Minibinder design review: Asp23/Gls24 family envelope stress response protein

The target is an Asp23/Gls24 family envelope stress response protein from Bacillaceae.

Target sequence: MDSQQILPLGMLCIAERTVTELVDMAIDEVPGVSKVVSKILEPFRRKRRKGIWIEEKEKGLVIHVNVIICNTTAILPTCITVQERIKECIESVIGLPVQSVCIRVEQLIKAYPS

Starting binder sequence: SYDENIANYEFYIYSEGLPPTEEEEQEAIETMREWADLLEEEAEILEPEMSVETDEEGRKYVVLRVRVDKSNVNQ

Modelled complex:
Amino acid sequence: MDSQQILPLGMLCIAERTVTELVDMAIDEVPGVSKVVSKILEPFRRKRRKGIWIEEKEKGLVIHVNVIICNTTAILPTCITVQERIKECIESVIGLPVQSVCIRVEQLIKAYPS
Amino acid sequence: SYDENIANYEFYIYSEGLPPTEEEEQEAIETMREWADLLEEEAEILEPEMSVETDEEGRKYVVLRVRVDKSNVNQ
């Protein structure tokens, strides 16, 4: 990890891959959610990594992530859990503050109809 | 300013056509309204905003933006 380039306000240039991997891990730990790989194009950049977009702002990172929610009886609680897990993982591993995690939901899948 | 208890959520339905038909756009809006109804069962939704927007490639999407006080979510 020592090969990362350190910049004045951000590790964004080097840490983007690590942030993406941590987000993937955090989402995998939350039941009822999946990360979207390529369903929506981000407004500014076509090169964003698999539905994750990272901004560096004054109070810390702003992380945008696209998800599918597979539990329509707990949509917001699931989103909150995802946000908390992502923030915890990034702050503990990278040590940079996370200002916010913006969840973009691209699909809601109902629970089993039976 | 950001409030740690306030969360912003965005819900997207994109169109596959470039450009989509008016009927495809209306179907997406109706689906998004159904999603909004589901959300309202879980919490009081603050400042809901639904819009049709276009990305850099000309793809239209319906987006619902909501603000939620996380302490008010009880499901």

All structures and binding effects described here are inferred by computation rather than measured.

1. L39->F. In the starting design, which serves as the first reference, L39 in binder helix 1 rests against target I75 and L76. The predicted effect on the binder's hold on the target: much looser. F39 keeps both partners and reaches target L108, while target L76 gains contact with binder F11 and loses binder V73. The ring may crowd a region that leucine already fills well.

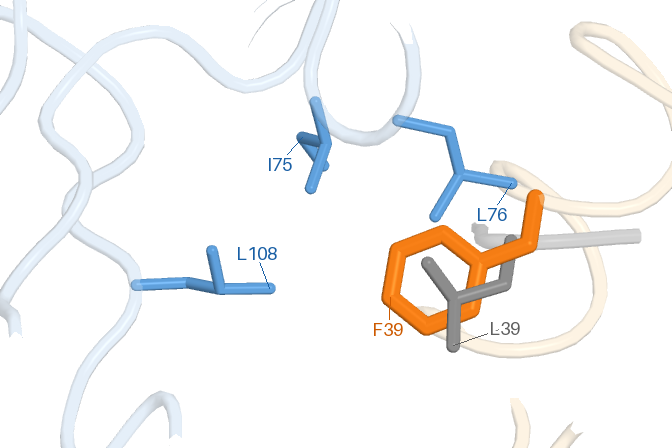
L39->F beside target I75, L76 and L108, with the old side chain gray, the new one orange and target residues blue. Dashes in these pictures mark polar contacts in a single prediction; the text counts only contacts that most of the models share.

2. W35->I. Binder W35, also in helix 1, lies across target E106, Q107 and L108. Incorporating the mutation is expected to leave affinity about the same. I35 touches only target L108, which suggests that the wider reach of tryptophan adds little. The reference keeps W35.

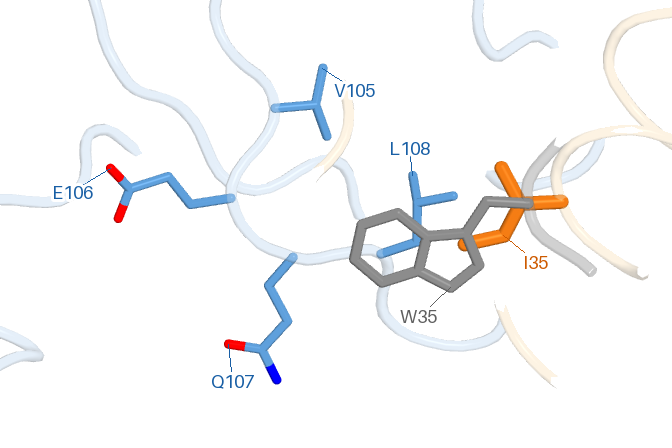
W35->I near target V105, E106, Q107 and L108.

3. Y2->W/L39->F. Binder Y2 sits in a loop with no lasting target contact, and L39 touches target I75 and L76. In this model, the pair appears to leave the binder worse at binding the target. W2 reaches target Q83, E84 and K87, and F39 keeps the partners of leucine, but binder V68 leaves target L76 and binder E42 loses its hydrogen bond to target A74. Given variant 1, F39 is the likelier liability. Neither mutation is kept.

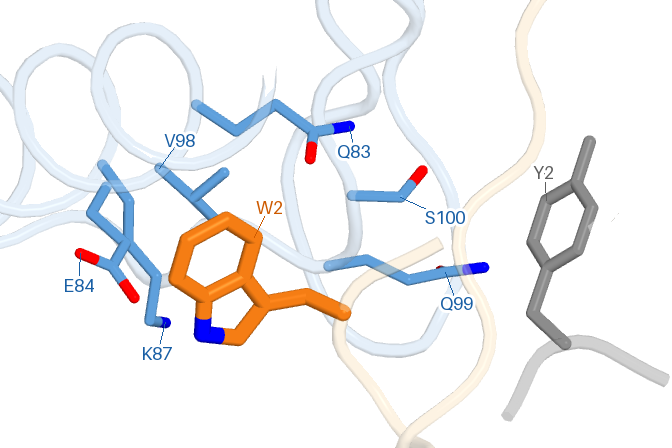
Y2->W near target Q83, E84 and K87, with the old binder laid onto the new pose.

4. F11->I/L38->D. F11 in binder strand 1 contacts target I75 and V105, and L38 in helix 1 contacts target T72 and I75. With both mutations applied, predicted binding is greatly reduced. The variant cannot be placed reliably on the target, so its contacts are unknown. Shrinking one hydrophobic side chain and making another charged plausibly spoils the packing around target I75, but the two effects cannot be separated.

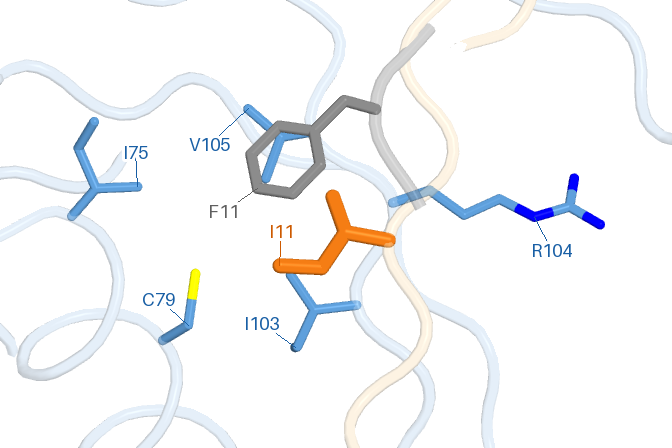
F11->I near target I75, C79 and V105, with the variant laid onto the earlier design's pose.

5. Y9->W/E42->V. Y9 in binder strand 1 touches target L76, C79, Q83 and I103 and hydrogen bonds to Q83. E42 in binder helix 1 hydrogen bonds to the backbone of target A74, I75 and L76. With the pair in place, the target is predicted to be engaged far worse than by the reference, and no dependable arrangement emerges. Valine cannot form the side-chain hydrogen bonds of glutamate, and tryptophan may be too large for its site; either could be responsible.

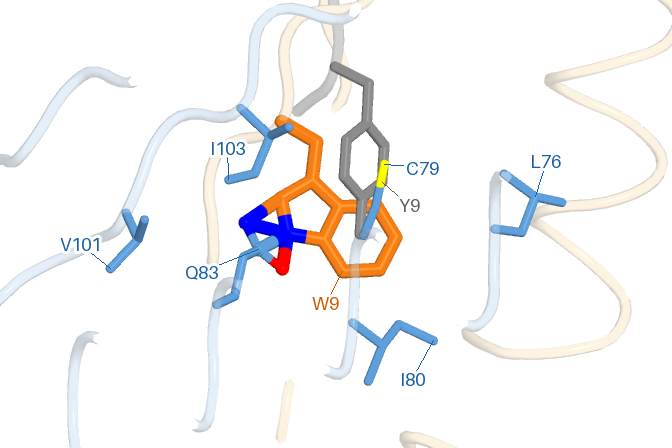
Y9->W among target L76, C79, I80, Q83 and I103.

6. E56->F. Binder E56 lies in a loop and has no persistent partner on the target. The computed effect on the binder's hold: tighter. F56 settles against target L41 and P43 and forms a main-chain hydrogen bond with L41, while binder Y12 gains contact with target E106. The ring probably anchors the binder loop on a hydrophobic patch that glutamate is ill suited to cover. This variant becomes the reference.

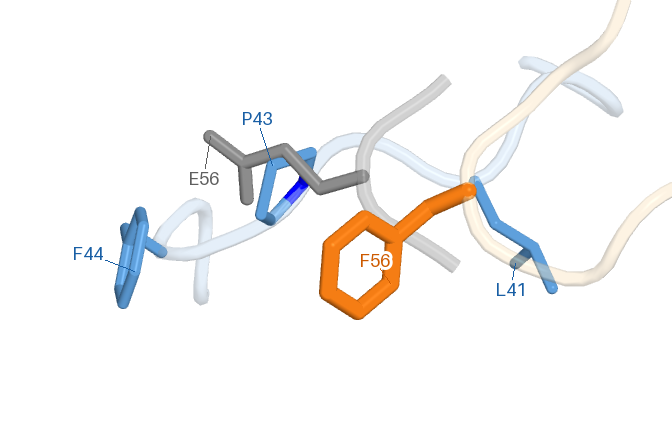
E56->F beside target L41, P43 and F44.

7. E10->K/V73->L. E10 in binder strand 1 forms a salt bridge with target R104 and pairs with the backbone of target V105. Binder loop residue V73 touches target L76, P77 and I80. Incorporating both mutations is predicted to reduce affinity. K10 preserves the backbone pairing but puts a positive charge beside target R104, and L73 loses target P77. Trading attraction for repulsion is the likely cause, though neither mutation is tested alone.

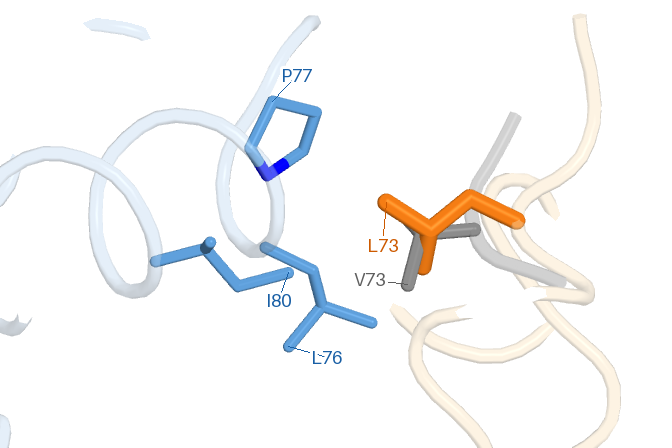
V73->L beside target L76, P77 and I80.

8. E42->Y. Binder E42 lies against target A74 and I75 and bonds to the backbone of A74, I75 and L76, where a target helix begins. In this model, the mutation appears to leave the binder far worse at binding. Y42 bonds instead to the backbone of target T73 and touches L76 and P77. The binder shifts, gaining backbone pairing along strand 1 but pulling its L38 off target T72 and I75 and its W35 off target L108. Glutamate probably caps the free backbone NH groups at the start of the helix, a role that a bulky, neutral tyrosine fills poorly.

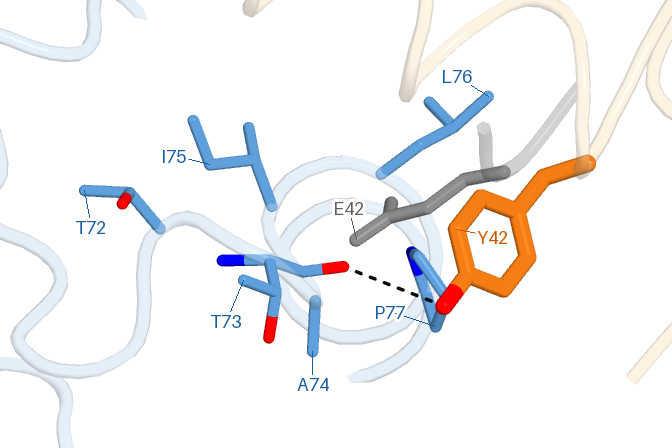
E42->Y beside the target stretch from T72 to P77.

9. N74->L. Binder N74, in the C-terminal loop, only grazes target P77. With the mutation applied, modelled binding is roughly maintained. L74 makes equally faint contact, so the position seems too peripheral for added hydrophobicity to matter. The reference keeps N74.

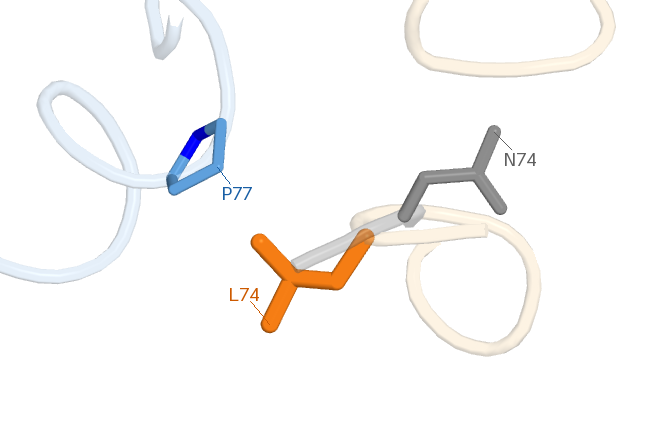
N74->L near target P77.

10. F11->Y. The ring of binder F11 sits against target I75 and V105. With tyrosine in place, the target is expected to be engaged worse than by the reference. Y11 has the same partners; elsewhere, binder Y12 gains a hydrogen bond to target R104 and binder L38 loses target T72. These contacts do not clearly explain the result, but burying a hydroxyl among hydrophobic side chains may be costly.

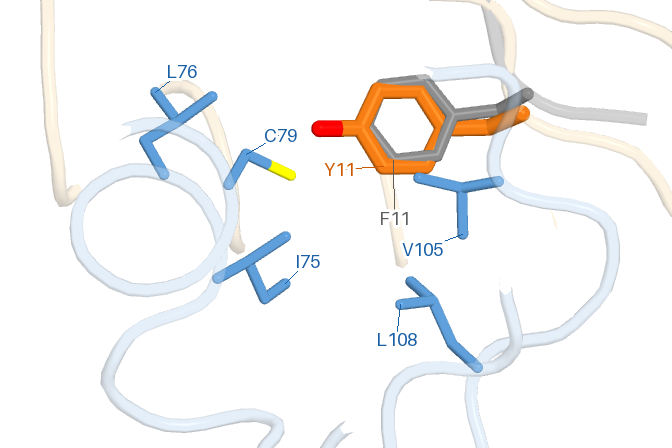
F11->Y among target I75, L76, C79, V105 and L108.

11. Y9->F. In the current reference, binder Y9 contacts target L76, C79 and Q83 and hydrogen bonds to Q83. The predicted effect on the binder's hold: tighter. F9 gives up that bond but adds target I80 and I103. Nearby, the backbone of binder N8 bonds to target Q83, binder E10 pairs with the backbone of target I103, and binder K70 forms a salt bridge with target E84, although binder L38 loses target T72. Removing the hydroxyl seems to let the ring and its strand seat more closely. This variant, carrying F9 and F56, becomes the reference.

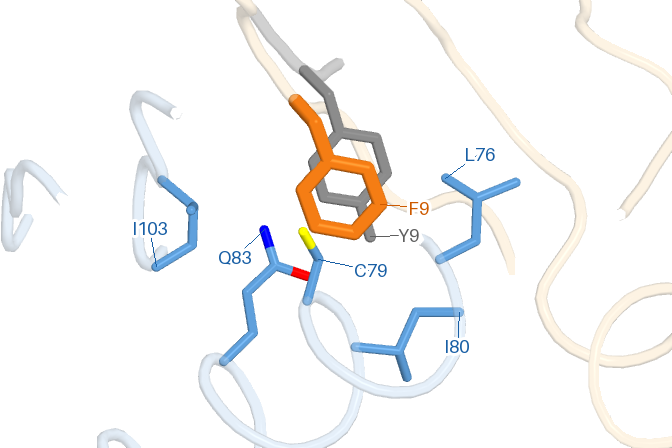
Y9->F among target L76, C79, I80, Q83 and I103.

12. Y14->L/T31->R. Y14 in binder strand 1 touches and hydrogen bonds to target K39, while T31 in helix 1 makes no consistent target contact. Incorporating the pair is predicted to boost affinity. L14 only brushes target K39 and I40, R31 finds no stable partner, and binder V73 loses target L76. The contacts do not account for the gain, and neither mutation can be credited alone. Both pass into the new reference.

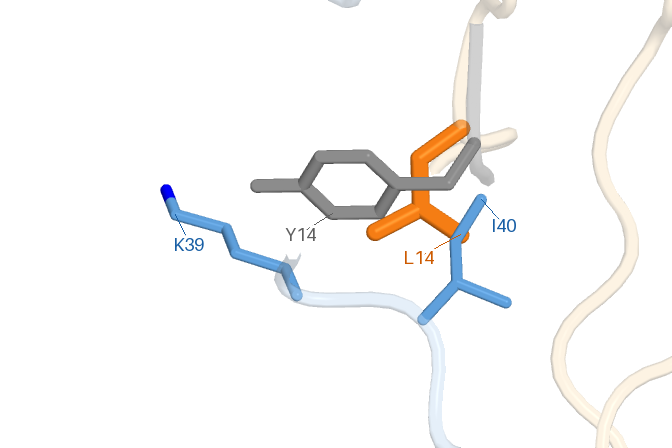
Y14->L near target K39 and I40.

13. E57->N. Binder loop residue E57 leans on target L41. In this model, the mutation appears to leave the binder no better or worse at binding. N57 keeps that contact, and binder L14 now rests on target K39. The negative charge seems unnecessary here, and the reference is unchanged.

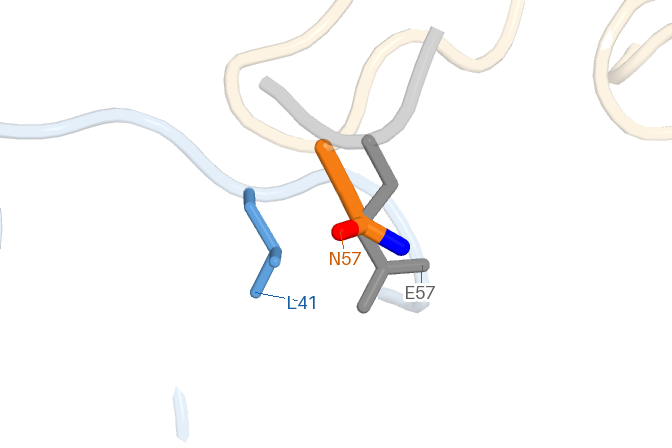
E57->N beside target L41.

14. A7->V/F11->Y. In binder strand 1, A7 skims target I80 and Q83, and F11 contacts target I75 and V105. With both mutations applied, computed binding is sharply reduced. The binder moves: V7 meets target C79, Y11 is left with a faint contact to target E106, and binder F9 trades target I80 and Q83 for I75 and V105. Tyrosine is already unfavorable in variant 10, and valine may add to the displacement, but the reference has also changed since then.

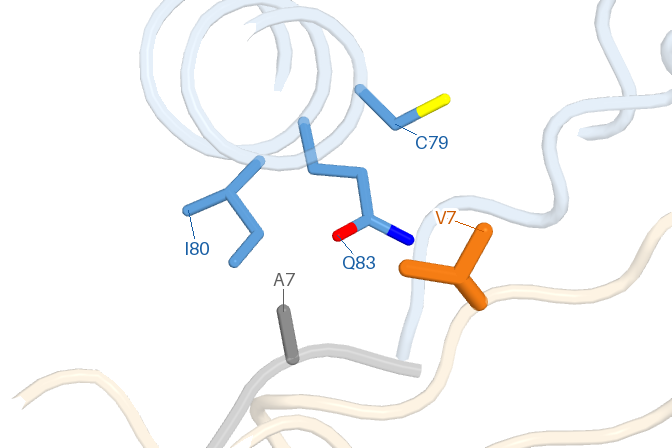
A7->V near target C79, I80 and Q83, with the old binder laid onto the new pose.

15. V68->W. V68 in binder strand 3 touches target L76. With tryptophan in place, the target is predicted to be engaged far worse than by the reference. W68 spreads over target L76, P77 and I80, yet binder F9 loses target I103, binder L38 loses target I75, and binder E42 loses its bond to target A74. The large ring probably acts as a wedge, making its own contacts at the expense of more useful ones.

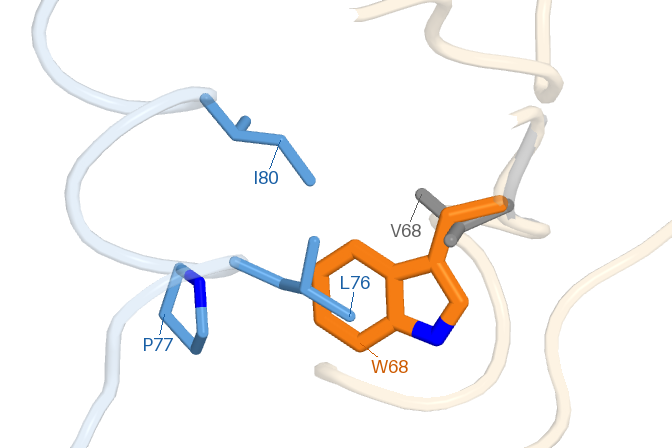
V68->W beside target L76, P77 and I80.

16. N8->D. N8 in binder strand 1 hydrogen bonds to target Q83 through its own backbone. The modelled effect on the binder's hold: neither tighter nor looser. D8 makes the same bond, which likely explains the tolerance, since the side chain takes no part in it. The reference keeps N8.

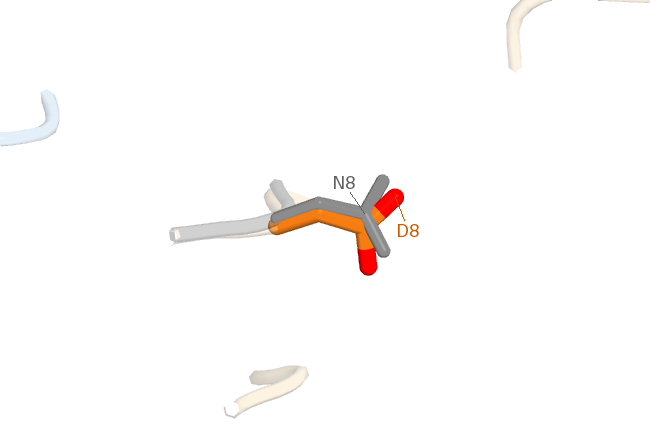
N8->D, with no target residue close enough to be drawn.

17. F11->D. Binder F11 spans target I75 in the helix and V105 in the strand. Incorporating aspartate is expected to reduce affinity severely, and the model finds no trustworthy placement for the variant. A short, charged side chain presumably leaves the hydrophobic site unfilled and is costly to remove from water. F11 stays.

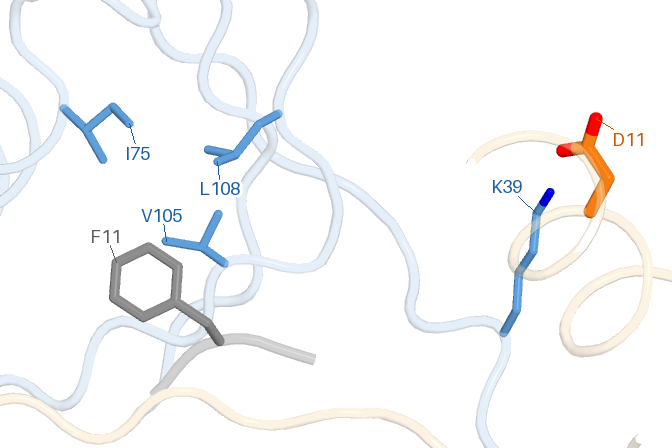
F11->D near target I75, V105 and L108, with the variant laid onto the earlier design's pose.

The best design overall is variant 12, which carries Y9->F/Y14->L/T31->R/E56->F. It is predicted to bind far better than the starting design, and its interface is modelled with confidence.

Final binder sequence: SYDENIANFEFYILSEGLPPTEEEEQEAIERMREWADLLEEEAEILEPEMSVETDFEGRKYVVLRVRVDKSNVNQ

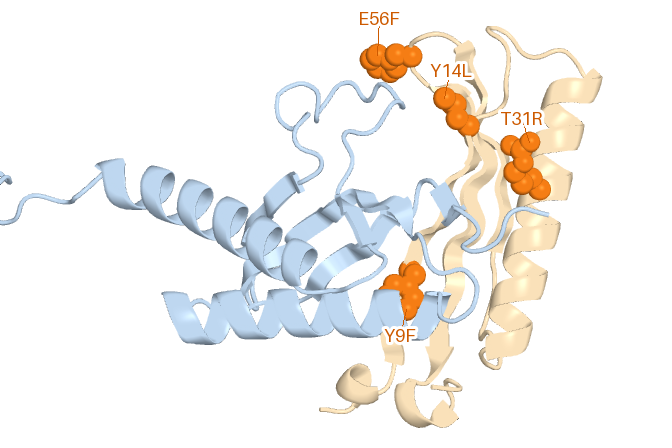
The final complex, with the target pale blue, the binder pale orange and the side chains that differ from the start as orange spheres.

The predictions favor a binder that pairs its first strand with the target backbone at I103 and V105 and covers the adjoining hydrophobic helix face at I75, L76, C79 and I80. Phenylalanine is preferred to tyrosine at binder positions 9 and 11. Between them, E10 complements target R104, and binder Y12 also bonds to that arginine. Medium-sized aliphatic side chains at binder L38, L39, V68 and V73 surround the target helix, while glutamate at binder position 42 appears to cap its start and binder K70 pairs with target E84.

A second patch, on the target loop at L41 and P43, favors a hydrophobic ring at binder position 56, with binder D55, E57, R59 and Y61 contacting the same loop. Binder L14 and R31 are favored as a pair, for reasons that remain unclear. Binder positions 8, 35, 57 and 74 each tolerate the one substitution tried, with no predicted gain.

The predictions argue against large aromatics at binder positions 39 and 68, a hydroxyl or negative charge at 11, replacing the glutamate at 42, and probably a positive charge facing target R104. Around the target helix, they favor side chains that fit the existing packing over larger ones that reach more of the target and displace their neighbors.